Recognition of a Bacillales helix-turn-helix domain by a nanobody

A surface that places greasy helical side chains beside the open edge of a β-strand poses a twofold chemical problem: a binder must cover nonpolar groups while satisfying backbone hydrogen bonds, all amid charged residues. The target here, a helix-turn-helix domain protein from Bacillales, presents such a site. All structures and binding outcomes below are computed predictions, not measurements.

Target sequence: MVFSEVIKKALETNGITPSELARKTGYSAQYIGDVLKGHRRWNETTLTKACDVLGLEIVIVQKPNADKVS

Starting nanobody: QVQLQESGGGLVQPGGSLTLSCAASGYTGRVVANGWFRQAPGKENEGVAAIDIDLGILTYADSVKGRFTISRDNAKDTVYLRMNSLKPEDTAIYYCASDIEHDETGEIEVYWGQGTQVTVSS

Structure prediction before any mutation:
Amino acid sequence: MVFSEVIKKALETNGITPSELARKTGYSAQYIGDVLKGHRRWNETTLTKACDVLGLEIVIVQKPNADKVS
Amino acid sequence: QVQLQESGGGLVQPGGSLTLSCAASGYTGRVVANGWFRQAPGKENEGVAAIDIDLGILTYADSVKGRFTISRDNAKDTVYLRMNSLKPEDTAIYYCASDIEHDETGEIEVYWGQGTQVTVSS
Repeated sequence: MVFSEVIKKALETNGITPSELARKTGYSAQYIGDVLKGHRRWNETTLTKACDVLGLEIVIVQKPNADKVS
Repeated sequence: QVQLQESGGGLVQPGGSLTLSCAASGYTGRVVANGWFRQAPGKENEGVAAIDIDLGILTYADSVKGRFTISRDNAKDTVYLRMNSLKPEDTAIYYCASDIEHDETGEIEVYWGQGTQVTVSS
């Protein structure tokens, strides 16, 4: 998963463990481990909190009428 | 076989601009995310910018905020990194990565390009 790689690289740069990320974001270590391993997909809330901890800028783009084109 | 091909790297002076491209081919399915990563000499690999297509989320490393823009052309299956106000510390090999959901398996796998060199020097 691309975002799992993004977050893993940022953990290394910041010297933060996955367990520390879990504590700082308020998620369980199991849940953080699952998304980092690619067993779960990142959602907006989890990704935003992880980015805040790790000093990554996040931009949320409102999707145009995507449900009408699926 | 899935192929990711980066292009657009080169030598540029400080303050200059470059746009990197990464074209994906050789799969049946869809791209669900793209990312740009870089490796500077003697440094760890780092994430530069990424896009989650389903969520509509972009991320940037703080060091490139306001200078780099990730974008995507869905019709060409190509992701871009527009790099402005380039600094010597941006010198690195830049790699693209893509999450591809395969039609036959429904599984998402990450693929990596070969890298393109960006050198910012006077």

Residues are numbered sequentially along each chain, not by an antibody scheme. Initially, the nanobody's CDR2 pairs with the target strand from Glu57 to Val61 and rests against target Phe3, while CDR3 meets the target's N-terminus. Each round mutates the nanobody and is compared with the baseline, the best design so far.

Round 1. Glycine goes in place of CDR1 Ala33, which contacts target Val2 and Phe3. CDR2 takes tyrosine in place of Ile57, which lies against target Glu44, Leu47 and Ile58, and histidine in place of Thr59, a neighbor of target Phe3. Predicted binding is much weaker. Both rings gain contacts, but nanobody Tyr60 loses its backbone hydrogen bond to target Glu57, suggesting that the added bulk disturbs strand pairing.

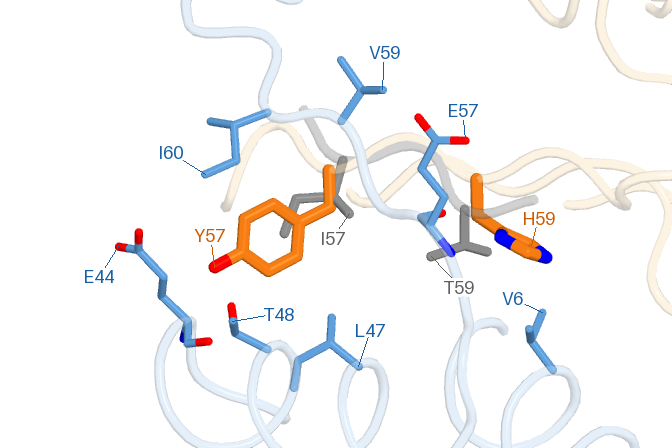
Tyrosine in place of Ile57 and histidine in place of Thr59 near target Leu47, Glu57 and Ile60, with old side chains gray, new ones orange and target residues blue. These views use one predicted model apiece and draw its polar contacts as dashes; the text follows the consensus of the predictions, so the two can differ.

Round 2. CDR3 receives glutamate in place of Val110, which only grazes target Met1 and Val2. This is predicted to improve binding, and the design becomes the baseline. Glu110 packs against Met1 and hydrogen-bonds to its backbone. That anchor apparently outweighs the nearby like charge of target Glu5 and a lost salt bridge between nanobody Asp52 and target Arg41.

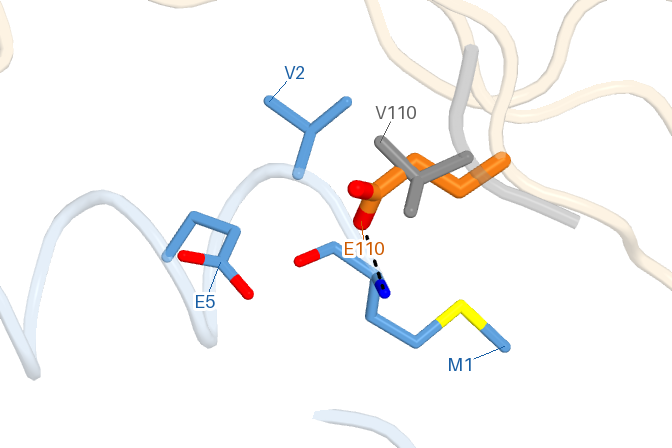
Glutamate in place of Val110, beside target Met1, Val2 and Glu5.

Round 3. The mutations are arginine in place of Asn34 and threonine in place of Ser98, both originally brushing target Val2, and asparagine in place of Asp52, which contacts target Phe3. Predicted binding is far weaker. No reliable complex emerges, so contacts cannot identify the cause.

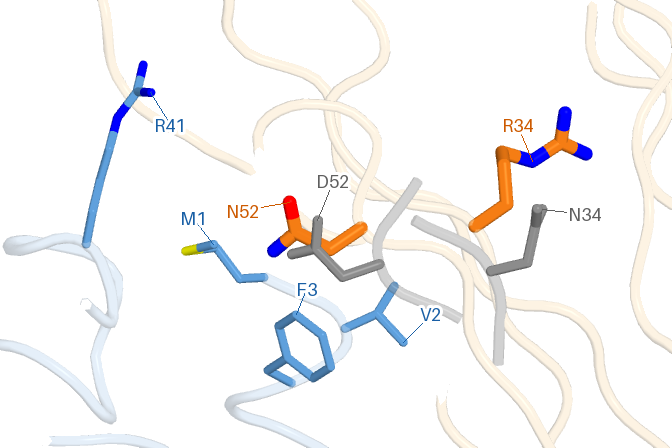
Asparagine in place of Asp52 and arginine in place of Asn34, with target Val2, Phe3 and Arg41.

Round 4. Methionine is tried in place of Thr59, whose only partner is target Phe3. Predicted binding is essentially unchanged, and the baseline stands. The longer side chain also reaches target Val6, Leu56 and Ile58, so this hydrophobic pocket accommodates it, though without evident benefit here.

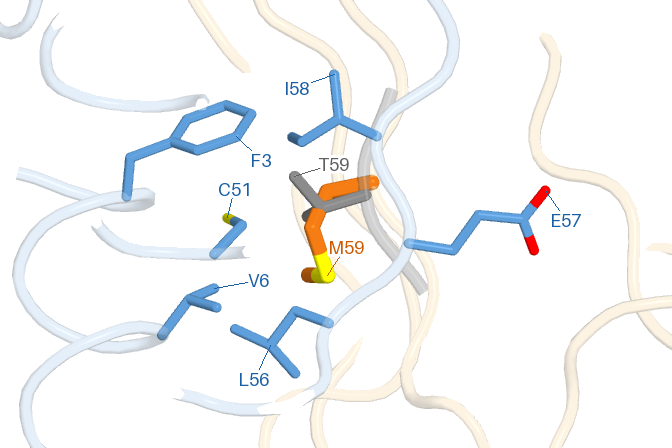
Methionine in place of Thr59, among target Phe3, Val6, Leu56 and Ile58.

Round 5. Methionine in place of Thr59, next to target Phe3, now accompanies glycine in place of Asn34, at the fringe of target Val2, and arginine in place of CDR3 Ile108, which contacts target Met1 and Arg41. Predicted binding is stronger, and all three are carried forward. Met59 enters the pocket again, Arg108 keeps both partners despite the like charge of Arg41, and nanobody Ile57 gains target Ile60. Since methionine alone is neutral, the gain presumably needs at least one companion mutation.

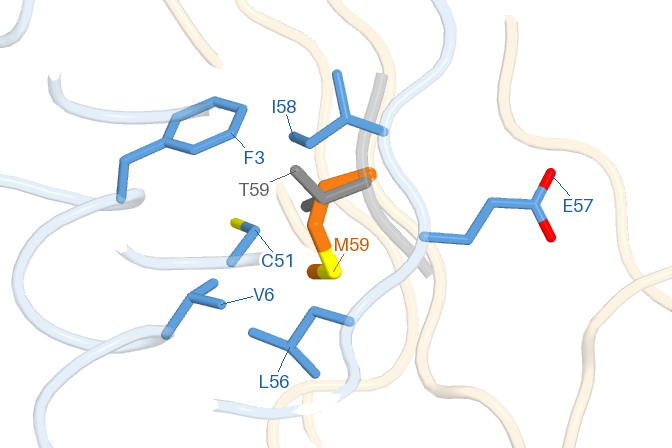
Methionine in place of Thr59, facing target Phe3, Val6, Leu56 and Ile58.

Round 6. Aspartate goes in place of Gly56 and phenylalanine in place of Leu58, residues that pair with the backbones of target Val61 and Val59 respectively. Glycine also goes in place of Ser98, marginally touching target Val2. The set is predicted to impair binding severely. Asp56 forms a salt bridge with target Lys63 but loses the backbone bond, possibly a poor trade, while Phe58 retains leucine's contacts.

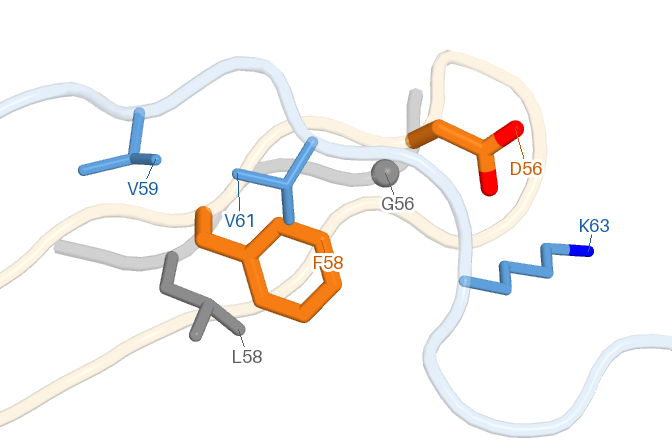
Phenylalanine in place of Leu58 and aspartate in place of Gly56, along target Val59, Val61 and Lys63.

Round 7. Asparagine returns in place of Gly34, near target Val2, with threonine in place of Ile57, which contacts target Glu44, Leu47, Ile58 and Ile60. Valine goes in place of CDR3 Asp99, which touches target Met1 and hydrogen-bonds to the Val2 backbone. Predicted binding weakens sharply, and the complex cannot be placed with confidence. Valine cannot make a side-chain hydrogen bond and threonine offers less nonpolar surface, but either explanation is conjecture.

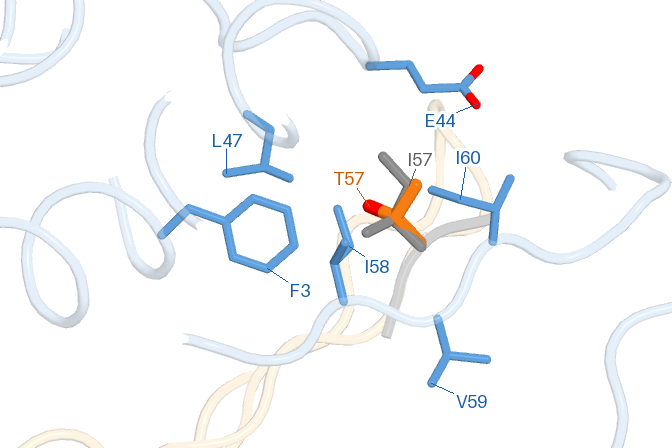
Threonine in place of Ile57, with target Glu44, Leu47, Ile58 and Ile60.

Round 8. The strand-pairing positions receive arginine in place of Gly56, bonded to target Val61, and methionine in place of Leu58, which bonds to target Val59 and covers Val61. Arginine also goes in place of CDR3 Gly106, which has no stable partner. Together they are predicted to improve binding, giving a new baseline. Arg56 preserves the pairing, adds a hydrogen bond to the Val61 backbone and packs against target Val61 and Lys63. Met58 covers both valines, and nanobody Met59 now reaches target Ile7. Arg106 makes no lasting contact, so the reinforced strand is the likelier explanation.

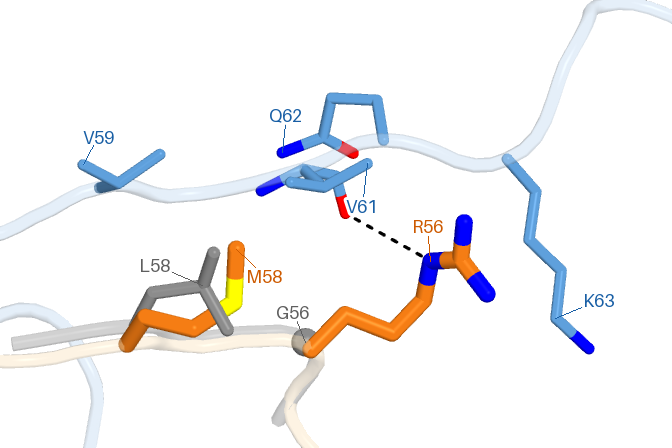
Arginine in place of Gly56 and methionine in place of Leu58, along target Val59, Val61 and Lys63.

Round 9. CDR2 takes glycine in place of Ala50, against target Phe3; asparagine in place of Arg56, against target Val61 and Lys63; and threonine in place of Ile57, which spans target Phe3, Glu44, Leu47, Ile58 and Ile60. Predicted binding is weaker. Gly50 scarcely reaches Phe3, Asn56 loses Lys63 and the extra hydrogen bond, and Thr57 loses Glu44 and Leu47. Each smaller side chain may contribute.

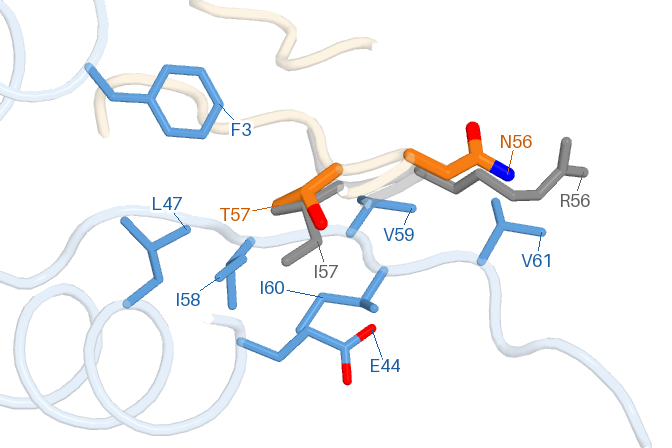
Threonine in place of Ile57 and asparagine in place of Arg56, near target Leu47, Ile60 and Val61.

Round 10. Valine goes in place of Met59, by now contacting target Phe3, Val6, Ile7, Cys51 and Leu56. Leucine in place of Arg108 and valine in place of Glu110 alter two partners of target Met1. The combination is predicted to impair binding. Val59 gains target Ile58 but misses Val6 and Ile7, Leu108 loses target Arg41, and the hydrogen bond to Met1 disappears. Undoing round 2 plausibly explains part of the loss.

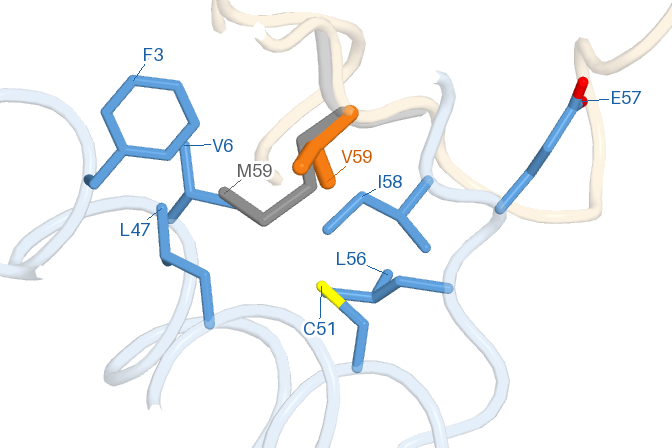
Valine in place of Met59, among target Phe3, Val6, Cys51 and Leu56.

Round 11. CDR3 receives lysine in place of Ser98, which only skims target Val2. Predicted binding stays about level, and the mutation is not kept. Lysine is equally peripheral, probably leaving its charge with little influence.

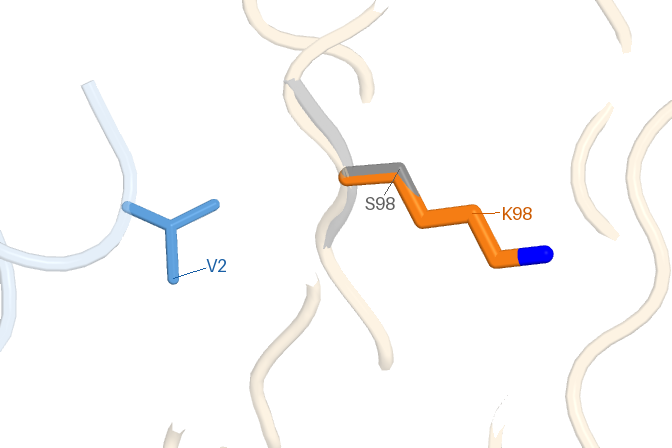
Lysine in place of Ser98, near target Val2.

Round 12. Phenylalanine goes in place of CDR2 Ile51, in slight contact with target Phe3. Predicted binding is much weaker. The ring hardly touches the target either, yet nanobody Met59 loses target Ile7 and Cys51, and Arg56 loses target Lys63. The effect may be indirect, with extra bulk reshaping CDR2.

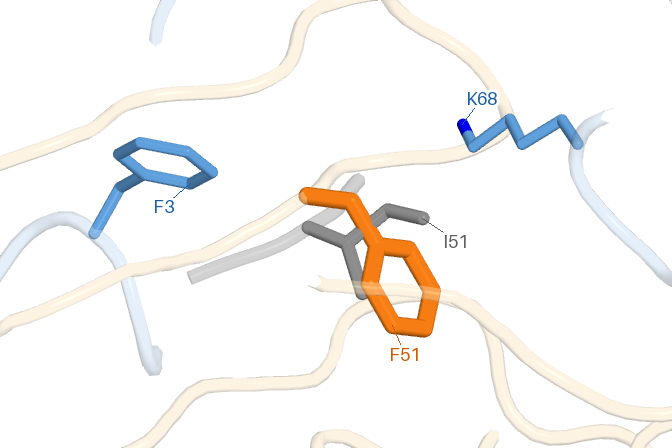
Phenylalanine in place of Ile51, with target Phe3 and Lys68.

Round 13. Three starting residues return: glycine in place of Arg56 at target Val61 and Lys63, threonine in place of Met59 in the pocket, and isoleucine in place of Arg108 at target Met1 and Arg41. A large loss of binding is predicted. Gly56 keeps only its backbone bond and Thr59 only target Phe3, while Ile108 retains both partners. Thinner CDR2 packing is a likely contributor.

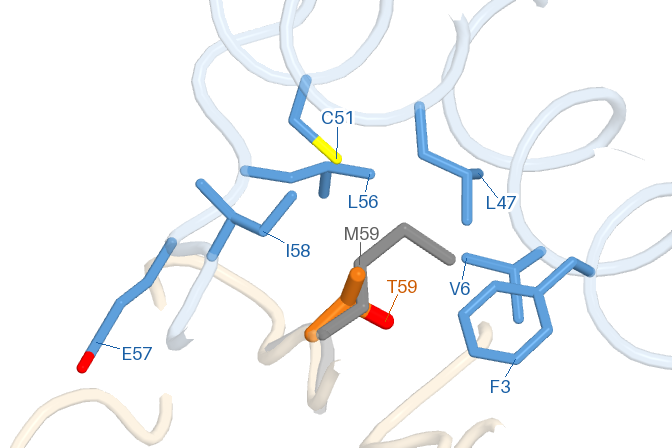
Threonine in place of Met59, with target Phe3, Val6, Cys51 and Leu56.

Round 14. CDR3 takes aspartate in place of Glu109, which lightly touches target Met1. Predicted binding hardly moves, and the baseline is retained. The shorter acid has no steady partner, suggesting that the original contact matters little.

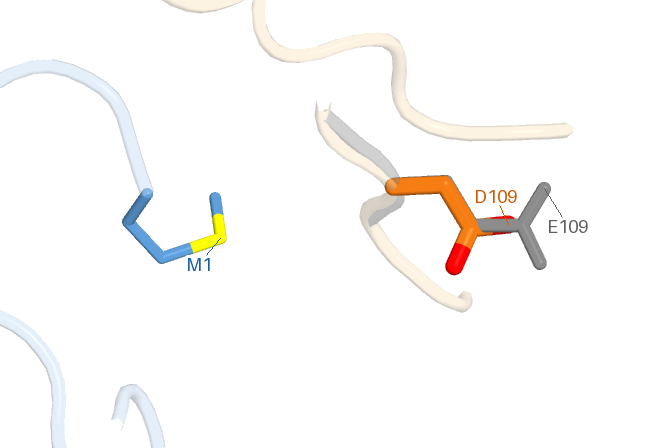
Aspartate in place of Glu109, near target Met1.

Round 15. Glycine goes in place of Arg108, which lies against target Met1 and Arg41. Predicted binding is weaker. Both contacts vanish, and nanobody Glu110 stops packing against Met1. The side chain's packing, or its restraint of the loop, seems worth more than relief from charge repulsion.

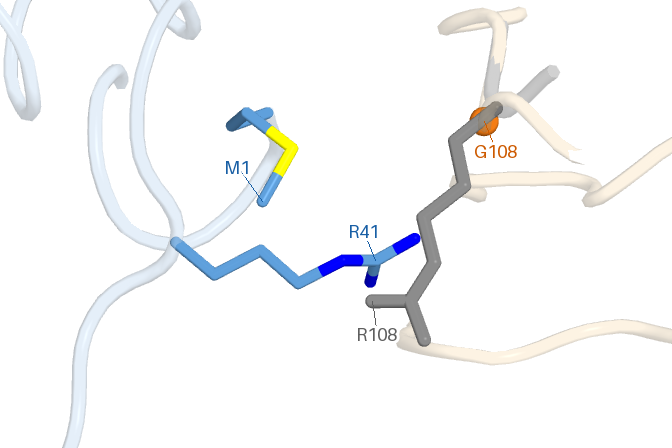
Glycine in place of Arg108, beside target Met1 and Arg41.

Round 16. Leucine in place of Ile51, at the margin of target Phe3, joins asparagine in place of Arg56, on target Val61 and Lys63, and threonine in place of Ile57, between the target's helices and strand. These are predicted to impair binding. Leu51 remains marginal, Asn56 again loses Lys63, and Thr57 keeps only target Phe3 and Ile58. The resemblance to round 9 implicates the shared pair without separating its members.

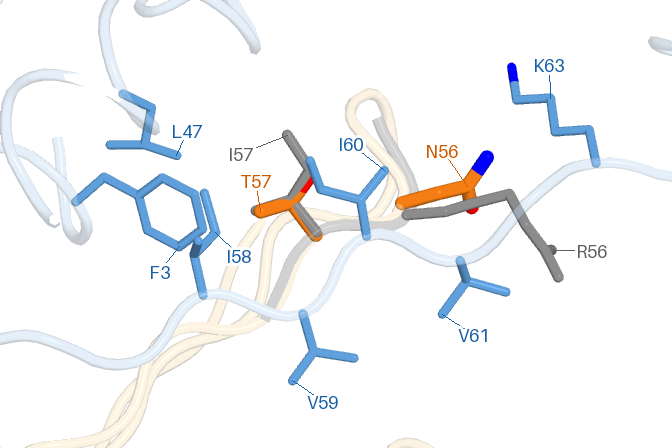
Threonine in place of Ile57 and asparagine in place of Arg56, near target Phe3, Ile58, Val61 and Lys63.

Round 17. The mutations are leucine in place of Met58, on target Val59 and Val61; threonine in place of Met59, in the pocket; and isoleucine in place of Arg108, by target Met1 and Arg41. Predicted binding falls steeply. Leu58 and Ile108 keep their predecessors' partners, but Thr59 reaches only target Phe3 and Ile58. As in round 13, the result suggests that Met59, Arg108 or both matter in this baseline.

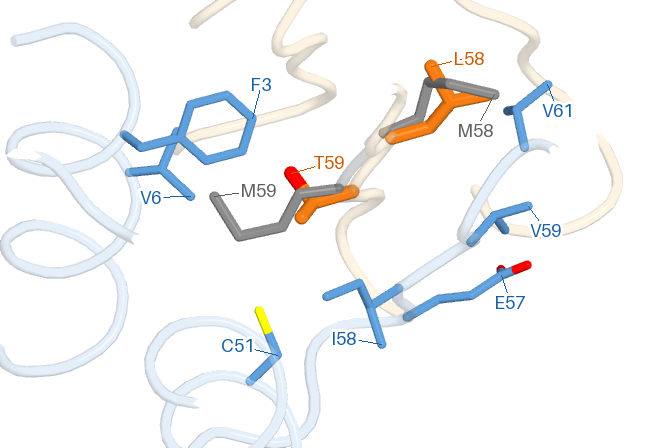
Threonine in place of Met59 and leucine in place of Met58, with target Phe3, Ile58, Val59 and Val61.

Round 18. Lysine goes in place of Ala33, now barely reaching target Val2; alanine in place of CDR2 Leu55, which contacts target Asn43; and histidine in place of Arg56, on target Val61 and Lys63. Predicted binding is far weaker. Lys33 meets target Phe3, Ala55 loses Asn43, and His56 keeps its packing but lacks the extra hydrogen bond. Nanobody Ile57 also loses target Glu44 and Leu47, suggesting a displaced CDR2.

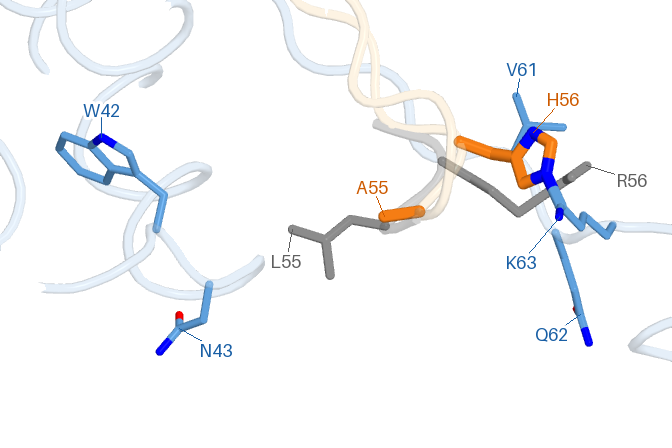
Histidine in place of Arg56 and alanine in place of Leu55, near target Asn43, Val61 and Lys63.

The best design is that of round 8, carrying Gly34, Arg56, Met58, Met59, Arg106, Arg108 and Glu110. Its predicted binding is far stronger than that of the starting nanobody, and its interface is modelled with confidence.

Final nanobody: QVQLQESGGGLVQPGGSLTLSCAASGYTGRVVAGGWFRQAPGKENEGVAAIDIDLRIMMYADSVKGRFTISRDNAKDTVYLRMNSLKPEDTAIYYCASDIEHDETREREEYWGQGTQVTVSS

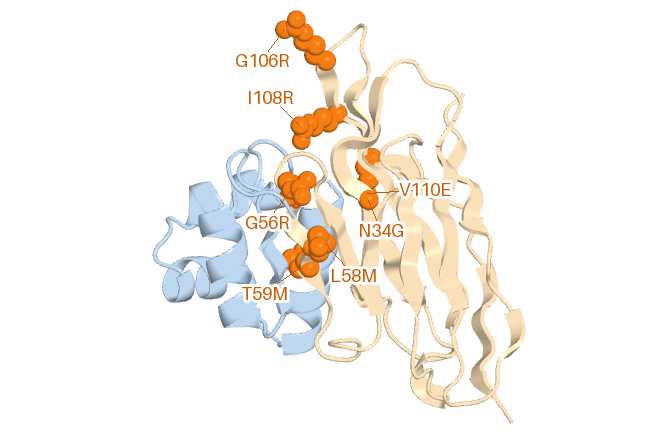
The final complex, with the target pale blue, the nanobody pale orange and the side chains that differ from the start as orange spheres.

For this target, the predictions favor a CDR2 whose positions 56, 58 and 60 pair with the backbones of target Val61, Val59 and Glu57. Long side chains at 56 and 58 cover that strand, while aliphatic Ile57 and flexible Met59 fill the hydrophobic surface around target Phe3. These preferences rest mostly on combined mutations. At the target's N-terminus, the predictions favor acidic hydrogen-bond acceptors at nanobody positions 99 and 110 and a substantial side chain at 108, while framework Phe37 covers target Glu5, Val6 and Lys9. They disfavor an aromatic ring at 51, glycine at 108, and combinations that shorten side chains at 56, 57 or 59 or break the strand pairing, even when a salt bridge is gained in exchange.